# Antibody side chains against a Spirosoma transposase

The target was an IS200/IS605 family transposase from Spirosoma, possibly a single domain of it: MSVVRIWLHIVWSTKNREPFFETAVQRKLVFEHIRAYGHSKDINVDFVNGHIDHVHVLLALRATETVADVVKLLKGESSHWLKQQGIVPAYFAWQSDYFAVSVSESVVNRVRDYMKNQETHHLAKSFAEEYDDFVNRINKA

The starting antibody Fv, with heavy (H:) and light (L:) chains each numbered sequentially: VH: QVQLQESGAELVRPGASVKLSCKASGYTSNYFAMNWVKQRPGQGLEWIGNIAPDNGYINYNQKFKDKATLTVDKSSNTAYIQLSSPTSEDSAVYYCTRFLPDFEYWGQGTTLTVSA VL: DIQLTQSPALMSASPGEKVTMTCSASSSVSLVYWYQQKPRSSPKPWIYLPDDLASGVPARFSGSGSGTSYSLTISSMEAEDAATYYCQQIITVERTFGGGTKLELK

Predicted structure:
Amino acid sequence: MSVVRIWLHIVWSTKNREPFFETAVQRKLVFEHIRAYGHSKDINVDFVNGHIDHVHVLLALRATETVADVVKLLKGESSHWLKQQGIVPAYFAWQSDYFAVSVSESVVNRVRDYMKNQETHHLAKSFAEEYDDFVNRINKA
Amino acid sequence: QVQLQESGAELVRPGASVKLSCKASGYTSNYFAMNWVKQRPGQGLEWIGNIAPDNGYINYNQKFKDKATLTVDKSSNTAYIQLSSPTSEDSAVYYCTRFLPDFEYWGQGTTLTVSA
Amino acid sequence: DIQLTQSPALMSASPGEKVTMTCSASSSVSLVYWYQQKPRSSPKPWIYLPDDLASGVPARFSGSGSGTSYSLTISSMEAEDAATYYCQQIITVERTFGGGTKLELK
């Protein structure tokens, strides 16, 4: 029997980084919906968090799934749901681009802890700064 | 200050269509969905549906999809619920409520009585 | 459709007593709100997301839970807490209410 464990840390933003989620309750609503929807589609979503203009997803990708399909599903459904609930205006969109990197099993707990601290993290750093940090870590590898 | 003002109590005959209103005031954003909730005397709360005025999305509880019609007049910031062919089962208090993540505002309720 | 079952339907408590009521979902929910309603009044938002108190709610109230099981707790009952409490899920498009727990002062 094959054993496949592929952890991914995925990040995407709102279109043009518009800060649609300015309150902590709005952010909990959005991120919990994304996590719950992922589970309803049997996607192994471990944790979802973020801040006013972006989302972090930690998930375990199945051998039969693609990163692009999973991201498209989560972004598309959440955009539709947010508009149906009237939480965002009609022009709301996610940015089309996303960032995805693999996470080793030995590091996944550190990534999860980083994601849990998004509120505190963004007291000191913008999303643009956080994104540059991710890109720099990858390029050094 | 955000307020939701509902129309006054209604007494209608069975079968006579009725339209209840909910006027929102006191805020600048108009894309938040308006929800409608039914409560029969001595009973619990039932979600009827919602309407998102900015994008035109309307969602109904399956139980109410043939009973209730939700509309909005954006120019007057007023939401409406129309009840078709009312029966005594439709006698209830009808609340409008607007979901905001940190604040949820409720109207005072409109009592509808469908005479026998 | 997700169904919410609140337990107990009716309970009473003396001043100072700890009160716990539950809300059980037919499938996993993660966005649960609680409302307080007194006679002849509209429901008032009470607890959001199951552990954030709405503005003006006394600190003796708390919410907890995950998955299919949620609870509202009053650490020390006061006379003004007598009311009917409803849970609601909002994770799906159809927003479902529980049947309510009526809390009476003993």

All structures and binding outcomes here were predicted by computer, not measured.

## L:isoleucine 91 to methionine

Given L:isoleucine 91 to methionine, the model expected improved binding. In CDR-L3, isoleucine had touched the target's His33 and Ala36. Methionine traded the His33 contacts for Tyr37, keeping Ala36 and a backbone hydrogen bond to Trp81. Its longer, flexible side chain may have reached further along the helix. L:Leu31 also picked up target His33 and Trp81, while L:Ile90 left Leu29. This mutant became the incumbent, the best design so far.

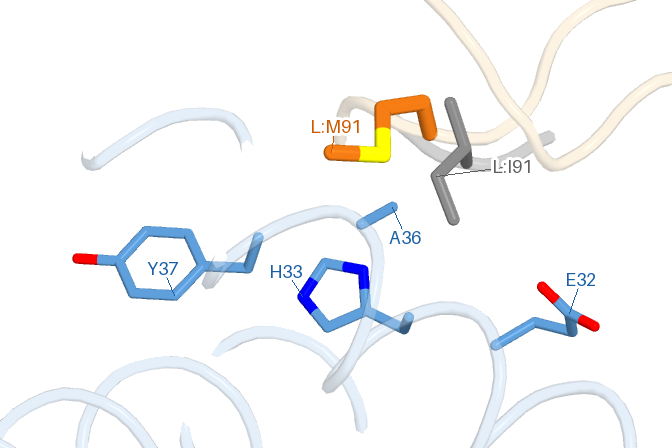
L:Ile91 to methionine near Ala36 and Tyr37, with the old side chain gray, the new one orange and target residues blue. Dashes in these pictures mark polar contacts in a single prediction; the text follows the consensus of the predictions, so the two can differ.

## H:proline 101 to valine

Relative to the incumbent, H:proline 101 to valine was predicted to bind worse. This CDR-H3 position lost its backbone hydrogen bond to target Thr23, and both valine and H:Asp102 leaned on Val25 instead. Proline's ring may have held the loop in a useful shape. Proline stayed.

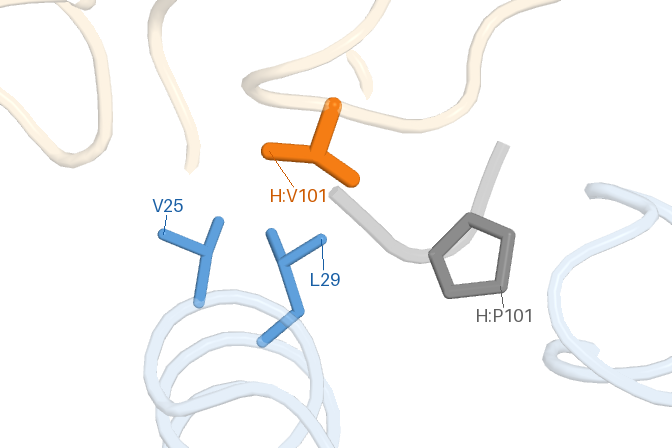
H:Pro101 to valine near target Val25 and Leu29, with the old binder laid onto the new pose.

## H:aspartate 54 to glutamate

Engineered into the incumbent, H:aspartate 54 to glutamate roughly preserved predicted binding. The CDR-H2 aspartate had hydrogen-bonded to the backbone of target Ala90, whereas the longer glutamate simply rested against that residue. The bond seemed dispensable, and the change was not kept.

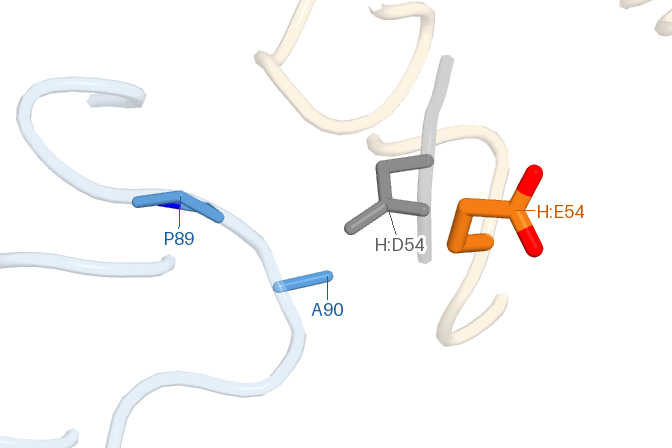
H:Asp54 to glutamate beside target Pro89 and Ala90.

## L:valine 93 to tyrosine

With L:valine 93 to tyrosine, the binder was expected to bind much as before. The CDR-L3 valine had touched only target Gln84. Tyrosine met Glu77, His80 and Trp81, hydrogen-bonding to Glu77 and, through the backbone, to Gln85, while L:Leu31 lost target His33. A wider footprint brought no clear gain, so valine remained.

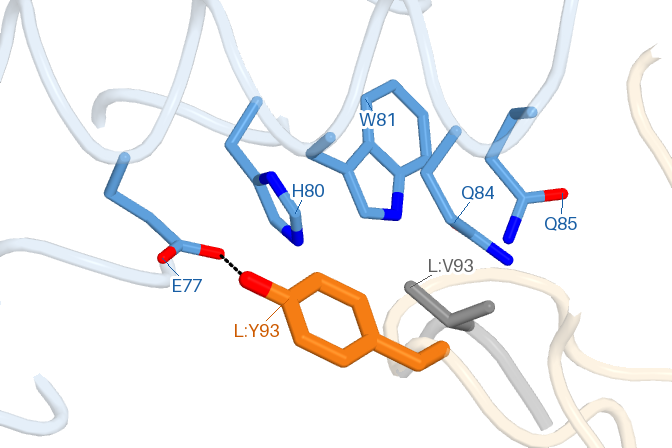
L:Val93 to tyrosine among target Glu77, His80, Trp81, Gln84 and Gln85.

## H:tyrosine 31 to methionine

The prediction for H:tyrosine 31 to methionine was essentially unchanged binding. In CDR-H1, tyrosine had lain along the target loop from Ile87 to Pro89. Methionine shifted to Pro89 and Tyr91, with a backbone-to-backbone hydrogen bond to Ala90. The loop apparently accepted either bulky side chain, and the incumbent stood.

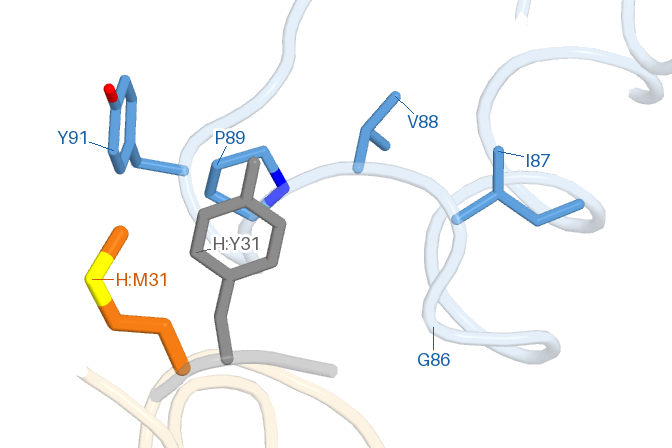
H:Tyr31 to methionine along target Gly86 to Pro89 and Tyr91.

## H:asparagine 55 to glutamate

On changing H:asparagine 55 to glutamate, modelled recognition continued about as before. Both residues touched target Ala90 from CDR-H2, and the added charge found no partner. New contacts from H:Tyr31 to target Ala90 and Tyr91, and from H:Phe99 to Gln26, made no evident difference. Asparagine was retained.

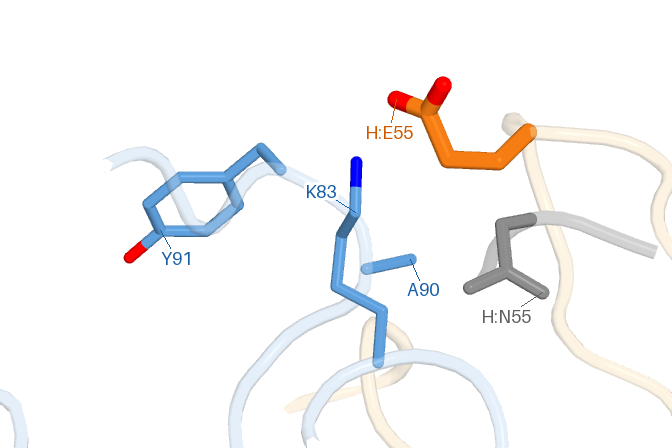
H:Asn55 to glutamate near target Lys83, Ala90 and Tyr91.

## H:phenylalanine 99 to valine and L:isoleucine 90 to leucine

Given H:phenylalanine 99 to valine together with L:isoleucine 90 to leucine, the model expected diminished binding. The CDR-H3 phenylalanine had spanned target Val25, Leu29 and Ile87, but valine, perhaps too short, made no lasting contact. In CDR-L3, L:Leu90 and L:Met91 lacked the earlier backbone hydrogen bonds to target Trp81, and L:Val93 left Gln84. Either change could have been responsible, and both were dropped.

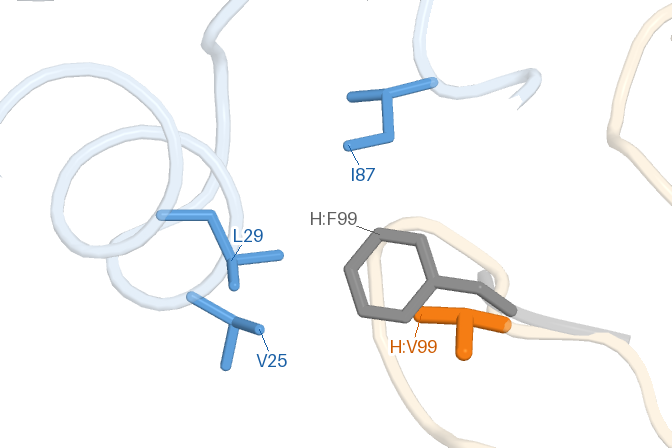
H:Phe99 to valine facing target Val25, Leu29 and Ile87.

## H:alanine 52 to leucine

Compared with the incumbent, H:alanine 52 to leucine was predicted to bind better. The CDR-H2 alanine had only grazed target Lys83. Leucine settled against Gln84, plausibly filling space that a methyl group could not, although H:Asn55 lost target Ala90. Even a polar residue like glutamine offers methylene groups for such packing. This mutant became the incumbent.

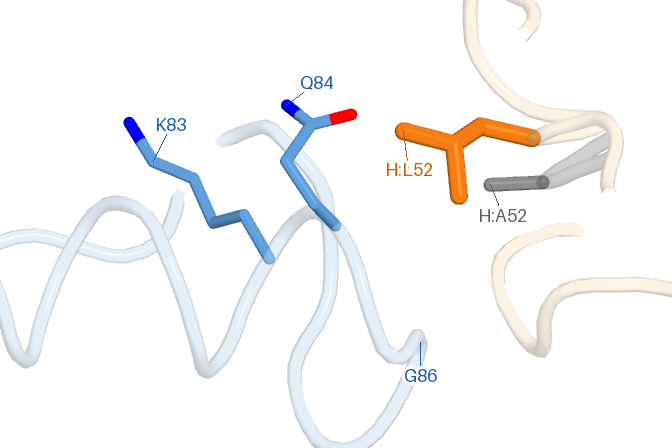
H:Ala52 to leucine beside target Lys83, Gln84 and Gly86.

## L:arginine 95 to threonine

Introducing L:arginine 95 to threonine left computed binding about level. The CDR-L3 arginine had hydrogen-bonded to target Gln85, while the shorter threonine made no stable contact. CDR-H1 gained target Gly86, Ala90 and Tyr91 but lost Val88, and H:Asp54 lost its bond to Ala90. These shifts may have balanced out. Arginine stayed.

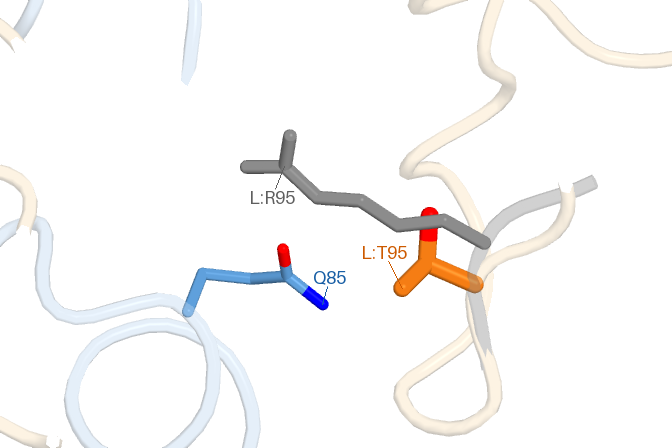
L:Arg95 to threonine opposite target Gln85.

## H:phenylalanine 99 to leucine and L:serine 30 to alanine

With H:phenylalanine 99 to leucine and L:serine 30 to alanine, the binder was expected to bind better. Leucine gave up target Val25 and Leu29 but held Ile87, which valine had not. In CDR-L1, alanine forfeited serine's hydrogen bond to target Glu32. Meanwhile H:Phe32 gained Ile87, and H:Ala33 met Gly86 with a backbone-to-backbone hydrogen bond. Smaller side chains may have let CDR-H1 seat closer, though neither change was tested alone. Both entered the incumbent.

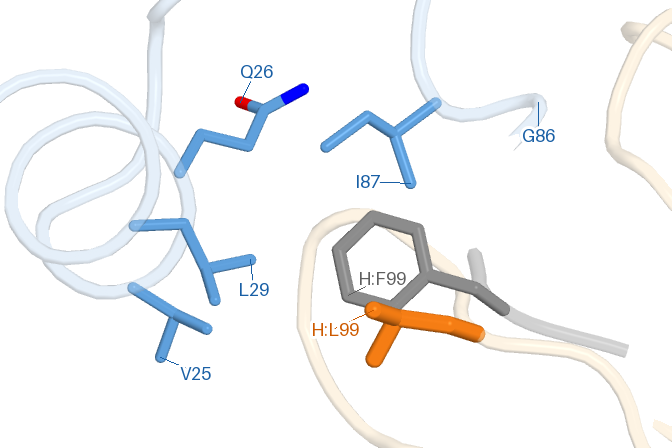
H:Phe99 to leucine among target Val25, Gln26, Leu29, Gly86 and Ile87.

## L:leucine 49 to histidine

The forecast for L:leucine 49 to histidine was similar binding. The CDR-L2 leucine had packed against target Lys28 and Leu29, with a backbone hydrogen bond to Lys28. Histidine merely brushed Lys28 and Glu32, suggesting that those contacts contributed little. Leucine was retained.

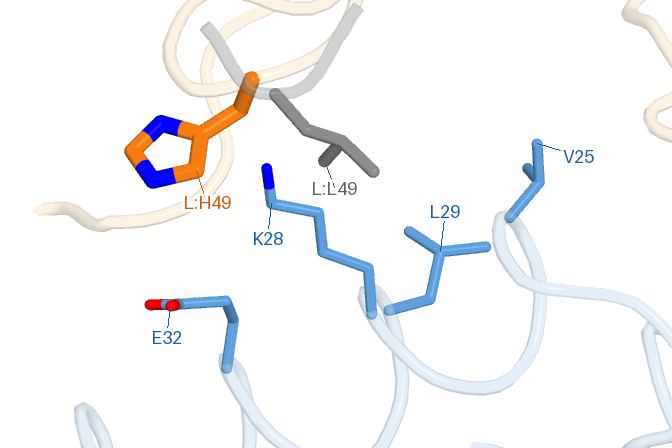
L:Leu49 to histidine near target Val25, Lys28, Leu29 and Glu32.

## L:aspartate 52 to histidine

After changing L:aspartate 52 to histidine, predicted recognition was largely unaltered. CDR-L2 lost this residue's salt bridge to target Lys28, and histidine hardly reached Val25 or Lys28. The neighboring L:Asp51 also paired with that lysine in the incumbent, perhaps making one acid redundant. The change was set aside.

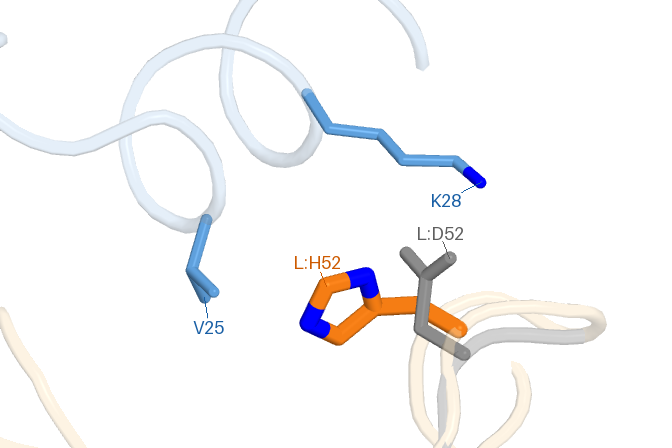
L:Asp52 to histidine beside target Val25 and Lys28.

## H:asparagine 50 to glutamine and H:proline 101 to glutamate

Given H:asparagine 50 to glutamine plus H:proline 101 to glutamate, the model expected far weaker binding. CDR-H2 lost asparagine's hydrogen bond to the backbone of target Gln84. Glutamate kept the backbone bond to Thr23 but not proline's packing on Gln26. The binder shifted on the target, pulling H:Phe32 and H:Leu99 off Ile87 and H:Leu52 off Gln84. Those wider losses may explain the size of the drop, which could not be assigned to one change. Neither was kept.

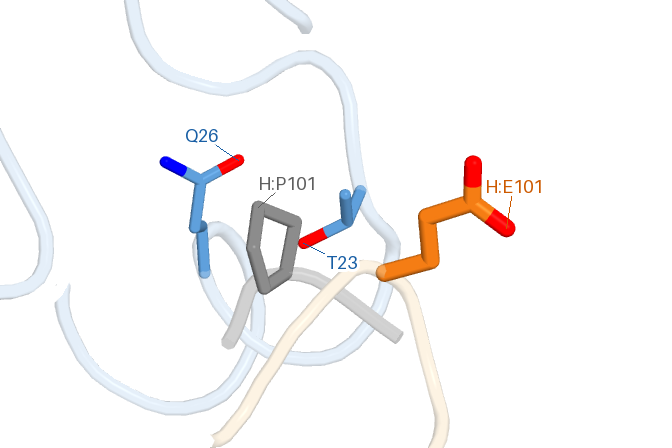
H:Pro101 to glutamate near target Thr23 and Gln26.

## H:proline 101 to glycine

Against the incumbent, H:proline 101 to glycine was predicted to bind worse. Glycine lost target Thr23 and Gln26 and only skimmed Val25 and Leu29. Further off, H:Ala33 left Gly86, and L:Leu49 lost its backbone bond to Lys28. As with valine, removing the ring may have loosened CDR-H3, so proline stayed.

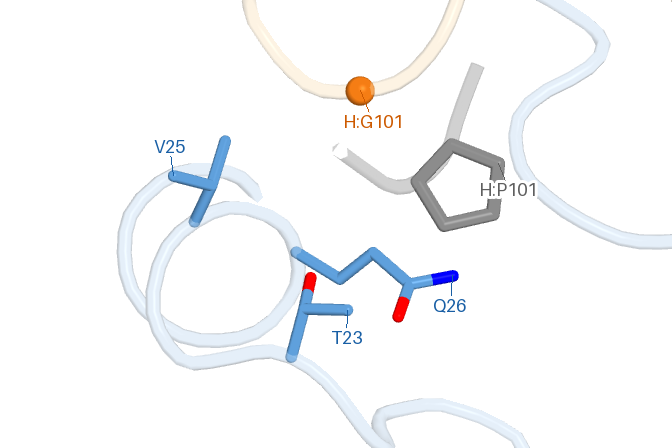
H:Pro101 to glycine near target Thr23, Val25 and Gln26.

## L:leucine 31 to lysine and L:leucine 49 to tryptophan

Built into the incumbent, L:leucine 31 to lysine with L:leucine 49 to tryptophan loosened predicted binding. In CDR-L1, L:Leu31 had spanned target Leu29, Glu32, His33 and Trp81, whereas lysine touched only Glu32, without a salt bridge. Tryptophan lay against Lys28 and Glu32 but lost Leu29 and the backbone bond. Since histidine had been tolerated at L:49, lysine was the likelier cause, though tryptophan's bulk could also have hurt. Both were discarded.

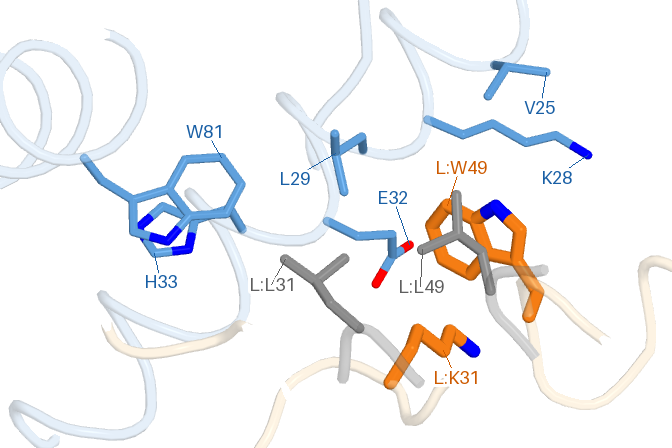
L:Leu31 to lysine and L:Leu49 to tryptophan near target Lys28, Leu29, Glu32, His33 and Trp81.

## L:valine 93 to histidine

With L:valine 93 to histidine, the binder was expected to bind far worse. Histidine kept target Gln84, added His80 and Trp81, and hydrogen-bonded to Glu77 and Gln84. Yet H:Phe32 lost Ile87 and H:Ala33 lost Gly86, so local gains may have cost the heavy chain its hold. Size alone was an unlikely cause, because the larger tyrosine had been tolerated in an earlier incumbent. Valine remained.

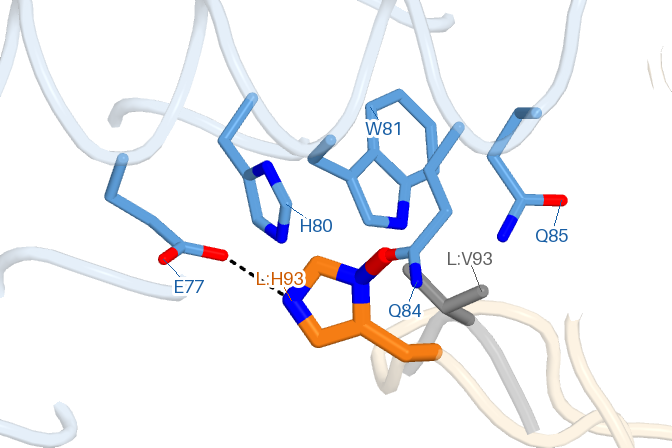
L:Val93 to histidine among target Glu77, His80, Trp81, Gln84 and Gln85.

## L:valine 93 to isoleucine

The prediction for L:valine 93 to isoleucine was about the same binding. Both branched, nonpolar side chains rested on target Gln84, and the extra carbon found no new partner. The incumbent stood.

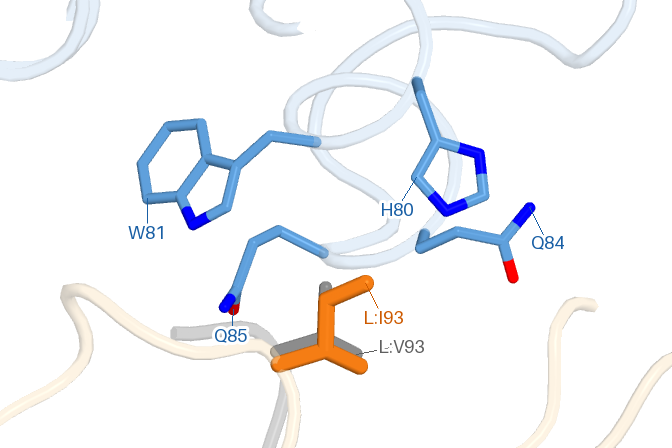
L:Val93 to isoleucine near target His80, Trp81, Gln84 and Gln85.

## The final design

The best design carried L:isoleucine 91 to methionine, H:alanine 52 to leucine, H:phenylalanine 99 to leucine and L:serine 30 to alanine. It was predicted to bind far better than the starting antibody, with a confidently modelled interface.

Its sequence: VH: QVQLQESGAELVRPGASVKLSCKASGYTSNYFAMNWVKQRPGQGLEWIGNILPDNGYINYNQKFKDKATLTVDKSSNTAYIQLSSPTSEDSAVYYCTRLLPDFEYWGQGTTLTVSA VL: DIQLTQSPALMSASPGEKVTMTCSASSSVALVYWYQQKPRSSPKPWIYLPDDLASGVPARFSGSGSGTSYSLTISSMEAEDAATYYCQQIMTVERTFGGGTKLELK

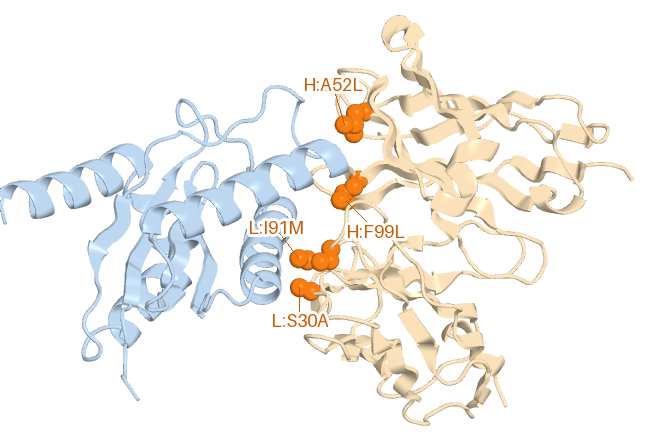
The whole final complex, with the target pale blue, the binder pale orange and side chains that differ from the start as orange spheres.

## What the predictions favored against this target

The predictions favored moderately sized nonpolar side chains on two target surfaces. On the helical face formed by Leu29, His33, Ala36, Tyr37 and Trp81, these were leucine at L:31 and methionine at L:91. Around Gln84 and the following loop, they were leucines at H:52 and H:99, the latter adopted alongside alanine at L:30. H:Phe32 and H:Ala33 completed the hold on target Ile87 and Gly86, and H:Asn50 bonded to the Gln84 backbone. Every mutant without proline at H:101 fared worse.

The model was more permissive at H:31, H:54, H:55, L:52 and L:95, and accepted histidine at L:49 and valine, isoleucine or tyrosine at L:93. It disfavored histidine at L:93 and three pairs of changes: H:Val99 with L:Leu90, H:Gln50 with H:Glu101, and L:Lys31 with L:Trp49. Both of the largest predicted losses loosened the heavy chain's contact with target Ile87, so the predictions favored protecting that packing over adding hydrogen bonds elsewhere.